Editing a minibinder against DarP

The target is the dual-action ribosomal maturation protein DarP from Microbulbifer.

Target sequence: MHNPDDFEEFEDDLPKSKTQVKEEMHQLQALGKQLTELNAAKLAEVPMDAVLSEAIATMHRIKSREARRRQLQYIGKLMRKADVEAIEAVLEKHKEQDHLHLRFDRMAEEWRERLLTQGKEAQSAFFDAYPGADHQQVRTLIREANKEIANKKAPTNQRKLFRYLRDFFMQDS

Starting binder sequence: HSASSSSQRRMLARLRAEVRRLQQAAKEPKGNGEDSREIAFELVELLIQLRSFARKSGDPEIRDELIALIDIARRIRAAQ

Predicted structure:
């Protein structure tokens, strides 16, 4: 009697199909390509041995399409021995941080627009929701930004209001 | 200036209910990462409000309850 559920519990011990091997290699090459696209600060957070790290760095010095393709294949090979789960965890952390920054930008822009256009009602709503914000600084920025709008001046205080709101939402995150 | 005690307790009750709702939502089995990511975003917004109220509450019992809710929300977010 054969129970397929029993064999699935030990799938890692079974020989992989040709299709599974090919798909895993494509996934590793894609992951390796992502590493070559990181800026230096984000790349420094990725757990890599020296061989993989040098292979990633070499990719930035290669200009030829054919040489870059071969280097990506080599990086993909190195990824087979890398701690892929730890690498993927760092990349997911970066994606979450990027999504949070976009969220804070959107929140700050939406509140800036409301505070500049909806007067005391918007101010009351903002301070009711966020009583920890600096009331004096926010009211000053709104007043000065509205002067800029009325006088058709450069949006210096409008940008300062956006930055204040963004930084306020970003604190402790 | 502080808000009335009745007003602060109504806000506390609302924030507590939101933390409980998100706590329950985080326990449900989900098929994709978009649901988990949306819960994480809602927790971020909730944490901003909780922290803002905790810094400004003059009532130490309310502040202590807000701090406890902050701790719960942080743990839920970390698990996402």
């Amino acid at each position: 009697m054969h129970n397929p559920d029993d064999f699935e519990e030990f799938e890692d011990d079974l020989p992989k199909s040709k299709t599974q091997v090919k798909e895993e290699m494509h996934q590793l090459q894609a992951l390796g390509k992502q590493l070559t696209e990181l800026n230096a600060a984000k790349l420094a957070e990725v757990p890599m041995d020296a061989v993989l790290s040098e292979a990633i760095a070499t990719m930035h010095r290669i200009k030829s399409r054919e040489a870059r393709r071969r280097q990506l294949q080599y990086i993909g090979k190195l990824m087979r021995k890398a701690d892929v789960e730890a690498i993927e965890a760092v990349l997911e952390k970066h994606k979450e941080q990027d999504h949070l920054h976009l969220r804070f930008d959107r929140m700050a822009e939406e509140w800036r627009e409301r505070l500049l256009t909806q007067g005391k009602e918007a101010q009351s709503a903002f301070f009711d929701a966020y009583p920890g914000a600096d009331h004096q600084q926010v009211r000053t920025l709104i007043r000065e930004a509205n002067k800029e709008i009325a006088n058709k001046k450069a949006p210096t205080n409008q940008r300062k209001l956006f930055r204040y709101l963004r930084d306020f939402f970003m604190q402790d995150s | 200036h502080s808000a009335s005690s009745s007003s602060q307790r109504r806000m506390l009750a609302r924030l507590r209910a939101e933390v409980r709702r998100l706590q329950q939502a985080a326990k449900e089995p989900k098929g994709n990462g978009e649901d988990s990511r949306e819960i994480a975003f809602e927790l971020v917004e909730l944490l901003i409000q909780l922290r803002s109220f905790a810094r400004k509450s003059g009532d130490p019992e309310i502040r202590d309850e807000l701090i406890a809710l902050i701790d719960i929300a942080r743990r839920i977010r970390a698990a996402q």

Nothing here is measured in an experiment; structures and outcomes alike are a model's predictions.

Candidate 1. R37K/S52D/R55N is predicted to be harmful. In the parent sequence, the best design so far, all three positions lie on helix 2. Arg37 rests against target His99, Ser52 meets target Tyr130 and hydrogen-bonds to the Gly132 backbone, and Arg55 grazes target Gln171 and Asp172. The candidate cannot be placed reliably, so its new contacts are unknown and its edits are dropped.

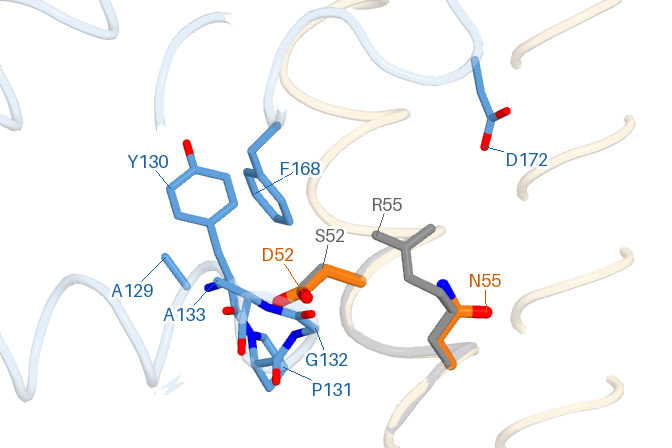
S52D/R55N overlaid on the parent pose near target Tyr130, Gly132 and Asp172, with old side chains gray, new ones orange and target residues blue. Throughout, dashed lines are the polar contacts of just the one model drawn; the text follows the consensus of the predictions, so the two can differ.

Candidate 2. R37I/S52N/R55F underperforms in silico and is set aside. Two arginines become hydrophobic, and no dependable pose emerges. Asparagine can still hydrogen-bond, but may be too long to replace serine beside target Gly132.

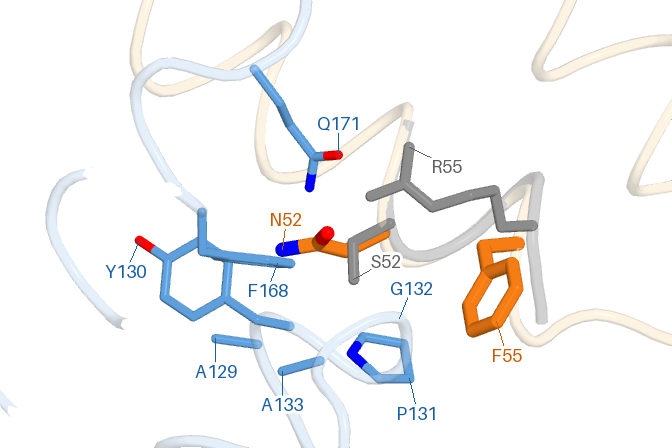
S52N/R55F on the parent pose, near target Tyr130, Gly132 and Gln171.

Candidate 3. S4T/F41L/Q49M is predicted to diminish binding, so the parent sequence stays. Ser4, on helix 1, has no steady partner, while on helix 2 Phe41 leans on target His99 and Gln49 on target Tyr130. Methionine removes a polar amide, but with the binder's placement uncertain, no single edit can be blamed.

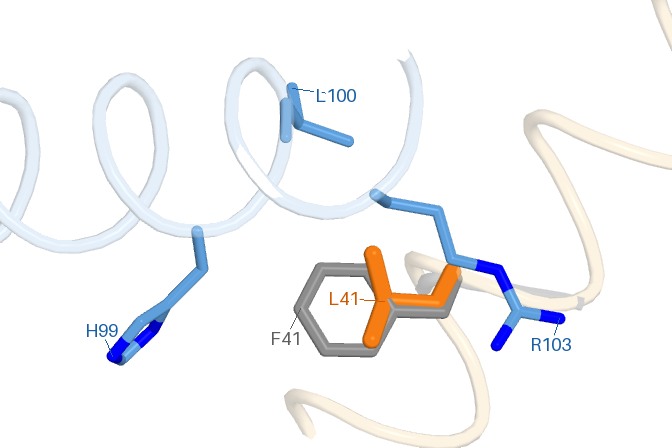
F41L on the parent pose, beside target His99, Leu100 and Arg103.

Candidate 4. S52D/R55F/K56G is predicted to be harmful and is discarded. Lys56 lies against target Pro131 and Gly132; glycine removes that side chain and may loosen the helix. Aspartate at 52 brings a charge toward the same target loop. No trustworthy pose is available to test either explanation.

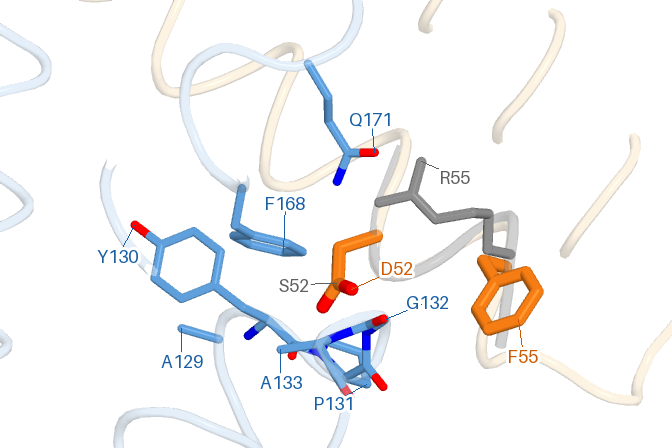
S52D/R55F on the parent pose, near target Pro131, Gly132 and Gln171.

Candidate 5. R51M/R55M/K56R underperforms the parent sequence in silico and is not kept. Arg51 touches target Asp172 and hydrogen-bonds to its backbone. A methionine side chain cannot donate that bond, which may contribute to the lack of a settled pose.

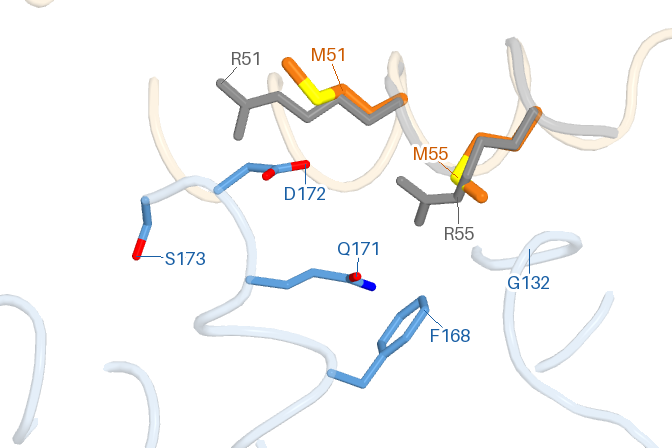
R51M/R55M on the parent pose, near target Gln171, Asp172 and Ser173.

Candidate 6. F41Y/E45W/I48R is predicted to diminish binding and is rejected. Midway along helix 2, Glu45 forms a salt bridge with target Arg103, and Ile48 nestles among target Phe104, Met107, Tyr130 and Phe169. The new contacts are unresolved, but removing the acid and pushing a charge into a hydrophobic patch are both plausible costs.

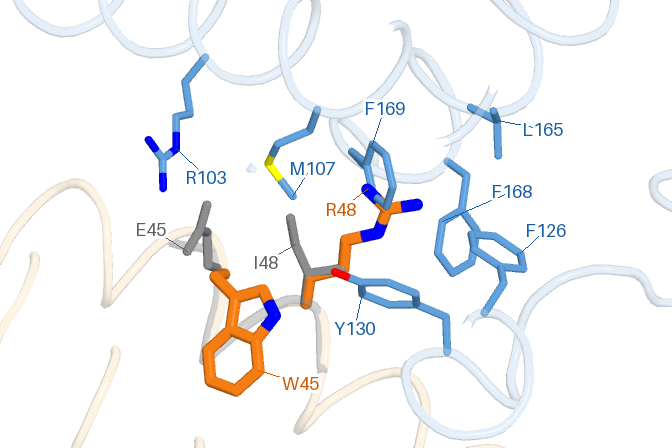
E45W/I48R on the parent pose, near target Arg103, Met107 and Phe169.

Candidate 7. R51N/S52W/R77L is predicted to be harmful, leaving the parent sequence unchanged. Arg77, on helix 3, only brushes target Leu100. Asparagine may fall short of target Asp172, and tryptophan may crowd the target's Gly132 loop, though no firm placement confirms this.

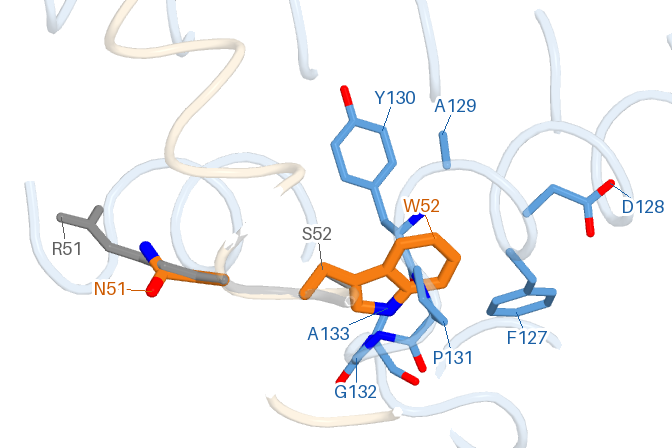
R51N/S52W on the parent pose, near target Tyr130, Pro131 and Gly132.

Candidate 8. R37Q/R51E/S52A underperforms in silico and is dropped. Glutamate at 51 could repel target Asp172, and alanine lacks the hydroxyl that serine offers target Gly132. Both are inferences, since the complex is poorly defined.

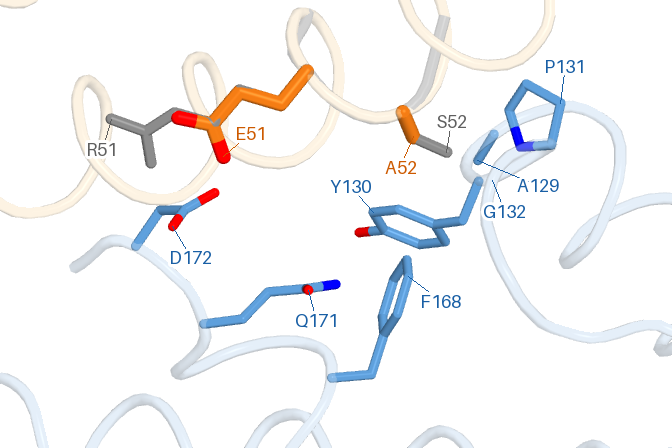
R51E/S52A on the parent pose, near target Gly132 and Asp172.

Candidate 9. R37H/Q49G/S52A is predicted to diminish binding and goes no further. Gln49 and Ser52 both touch target Tyr130, so trimming them probably weakens the hold on that loop. The model finds no convincing arrangement.

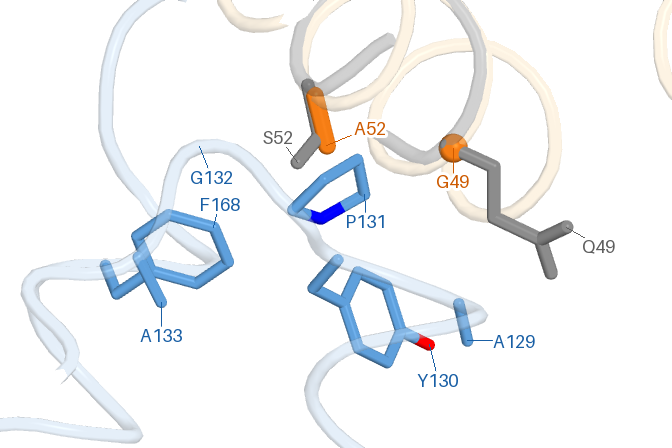
Q49G/S52A on the parent pose, near target Tyr130 and Gly132.

Candidate 10. R37S/E45W/F53M is predicted to be harmless, about level with the parent sequence, which is retained. The binder adopts a different pose. Trp45 lies against target Arg112, Pro155, Gln158, Arg159 and Phe162, whereas Glu45 meets Arg103 and Met107. Ser37 and Met53 have no steady partners, giving up Arg37's contact with target His99 and Phe53's with target Asp128, Ala129 and Pro131. The tie therefore says little about what the original site tolerates.

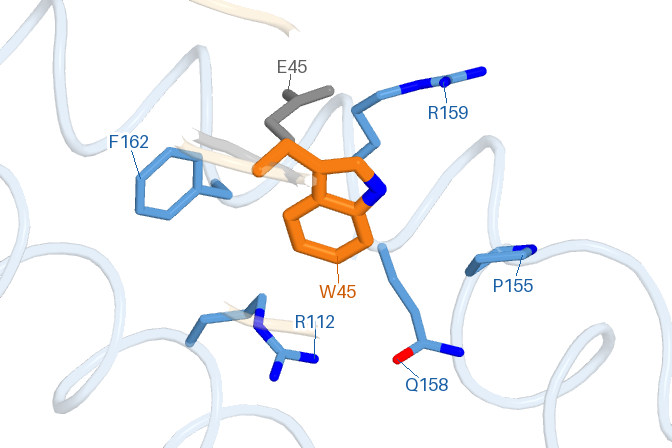
E45W, with the old binder laid onto the new pose, near target Arg112, Arg159 and Phe162.

Candidate 11. F41N/S52Y/F53Y underperforms in silico and is discarded. Asparagine offers target His99 less nonpolar surface, and tyrosine at 52 may be too bulky beside target Tyr130. The pose is too uncertain to tell.

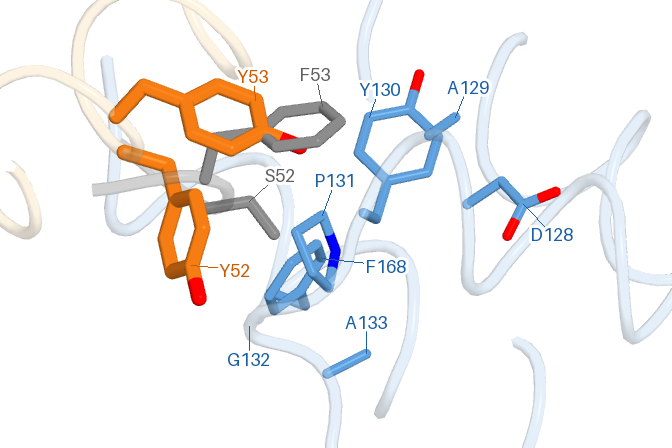
S52Y/F53Y near target Asp128, Tyr130 and Pro131.

Candidate 12. F41M/E45R/I48L is predicted to be harmful and is not adopted. Arginine at 45 would face target Arg103 with a like charge, while leucine changes the branching presented to target Phe104 and Phe169. Repulsion is a reasonable guess, but the new contacts cannot be established.

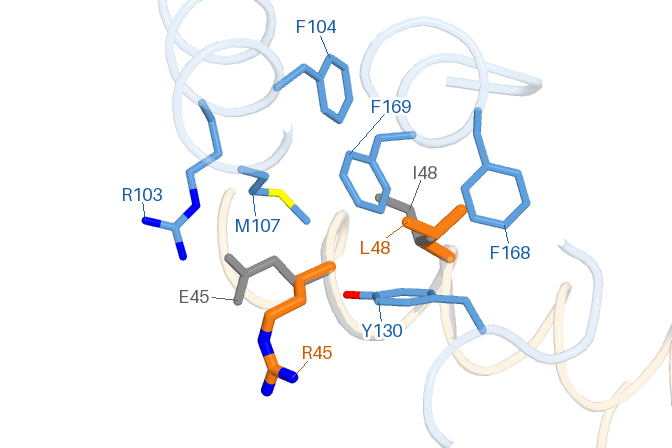
E45R/I48L on the parent pose, near target Arg103, Phe104 and Phe169.

Candidate 13. F41L/R51K/F53L is predicted to boost binding greatly and becomes the parent sequence. Where Phe41 meets only target His99, Leu41 also reaches Leu100 and Arg103. Lys51 keeps the hydrogen bond to the target's Asp172 backbone with less packing, and Leu53 retains only target Pro131. Elsewhere, binder Met11 gains contact with target Asp128, and Gln49 with target Ala129. Smaller side chains may let helix 2 seat better. However, F41L also appears in the unsuccessful candidate 3, so the gain belongs to the combination.

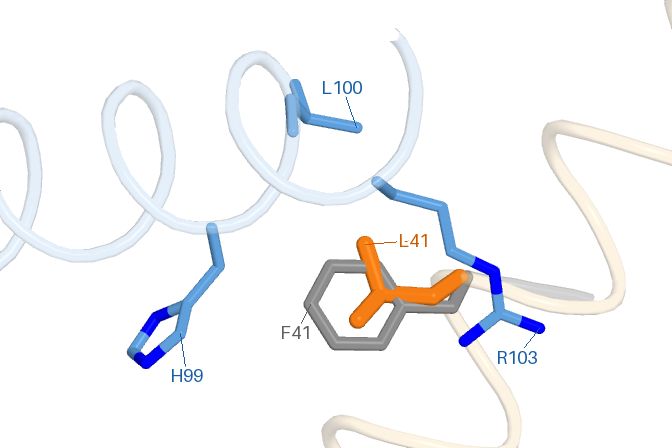
F41L beside target His99, Leu100 and Arg103.

Candidate 14. E38M/L41F/E45N underperforms the new parent sequence by a wide margin in silico and is dropped. Glu38 and Glu45 both form salt bridges with target Arg103, which Leu41 also touches. Removing both acids while restoring the ring probably dismantles this cluster, and no reliable pose remains.

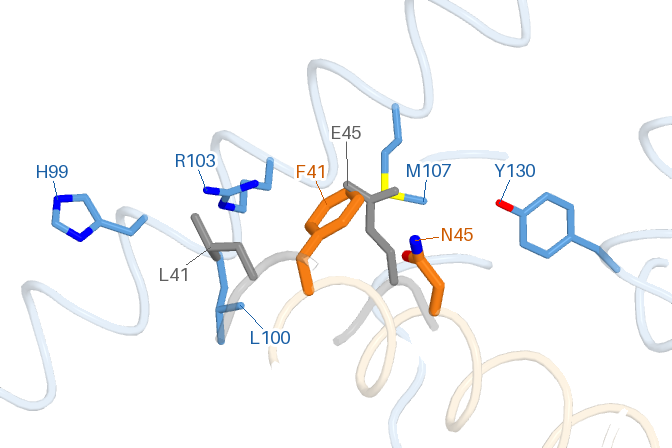
L41F/E45N near target His99, Arg103 and Met107.

Candidate 15. Q49N/R55K/R77V is predicted to be very harmful and is rejected. In the parent sequence, Gln49 touches target Ala129 and Tyr130, Arg55 pairs with target Asp172, and Arg77 skims target Leu100. Asparagine may be too short at 49, but the placement is doubtful and the contacts do not explain so large a loss.

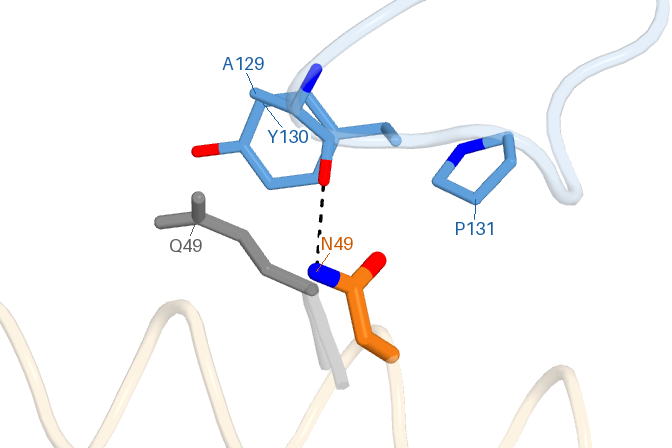
Q49N beside target Ala129, Tyr130 and Pro131.

Candidate 16. R37F/Q49V/L53F is predicted to diminish binding sharply, so the parent sequence stands. Arg37 now hydrogen-bonds to target His99, which phenylalanine's side chain cannot do. Valine shortens the reach toward target Tyr130, and the ring at 53 restores bulk beside target Pro131. Without a clear pose, their contributions remain unknown.

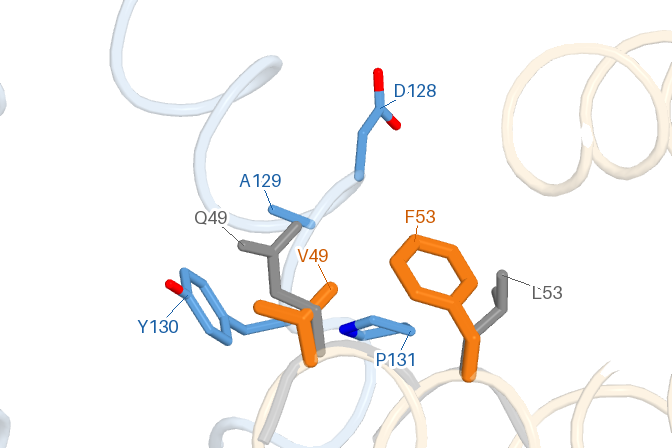
Q49V/L53F on the parent pose, near target Ala129, Tyr130 and Pro131.

Candidate 17. R37F/L41F/I48A strongly underperforms in silico and is set aside. Two rings may crowd target His99, and alanine would likely leave a gap where Ile48 meets target Phe104, Tyr130 and Phe169. The model cannot settle on a complex.

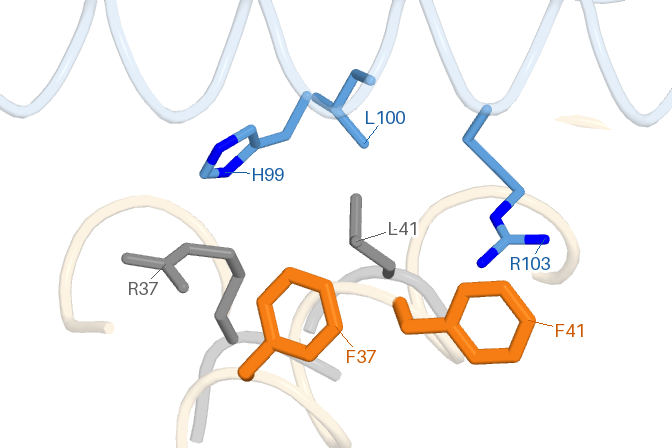
R37F/L41F near target His99, Leu100 and Arg103.

Candidate 18. E42D/R55K/K56A outperforms the parent sequence in silico and is carried forward. Glu42, on helix 2, hardly reaches target Arg103, whereas Asp42 forms a salt bridge with it. Lys55 preserves the salt bridge to target Asp172, and Ala56 keeps target Pro131 but releases Gly132. Binder Leu41 gains a backbone hydrogen bond to Arg103, while Glu45 loses its packing there but keeps its salt bridge. Better charge pairing around Arg103 may explain the gain, though no edit is isolated.

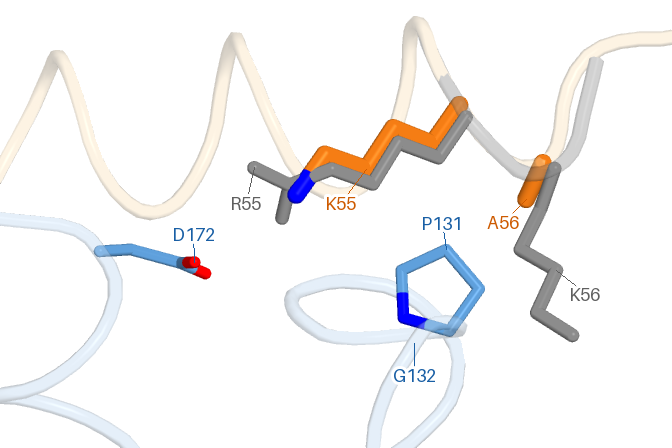
R55K/K56A near target Pro131, Gly132 and Asp172.

The best design overall is candidate 18. It carries F41L/E42D/R51K/F53L/R55K/K56A, has a confidently modelled interface, and is predicted to bind far better than the start.

Final sequence: HSASSSSQRRMLARLRAEVRRLQQAAKEPKGNGEDSREIALDLVELLIQLKSLAKASGDPEIRDELIALIDIARRIRAAQ

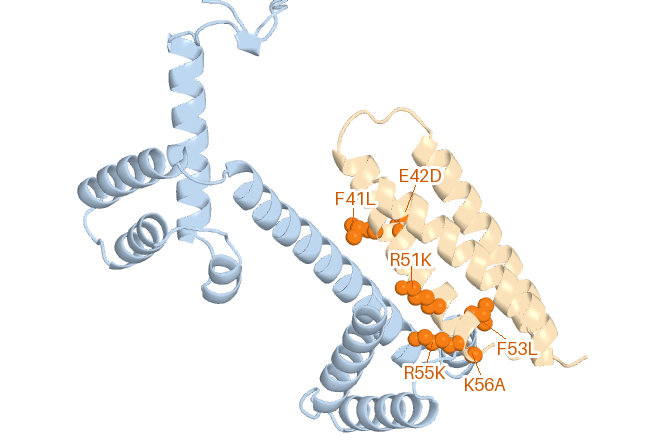
The final complex, with the target pale blue, the binder pale orange and side chains that differ from the start as orange spheres.

The predictions favor a binder whose helix 2 carries nearly the whole interface. At one end, Arg37 hydrogen-bonds to target His99 and pairs with target Glu96, despite the like charge of nearby Lys95. Acids at binder positions 38, 42 and 45 surround target Arg103. Medium aliphatic side chains at 41, 44 and 48 cover the target surface formed by Leu100, Phe104, Tyr130 and Phe169.

Farther along, the predictions favor Gln49 against target Tyr130, a small hydroxyl-bearing Ser52 at the target's Gly132 backbone, and modest nonpolar residues at 53 and 56 against target Pro131. Basic residues at 51 and 55 suit target Asp172.

The predictions discourage aromatic rings at binder positions 37 and 41, removing the acids around target Arg103, and placing an acid at 51. Every candidate that replaces Ile48, Gln49 or Ser52 also fares worse. Because all edits come in groups, these preferences are inferred from combinations and may depend on the surrounding sequence.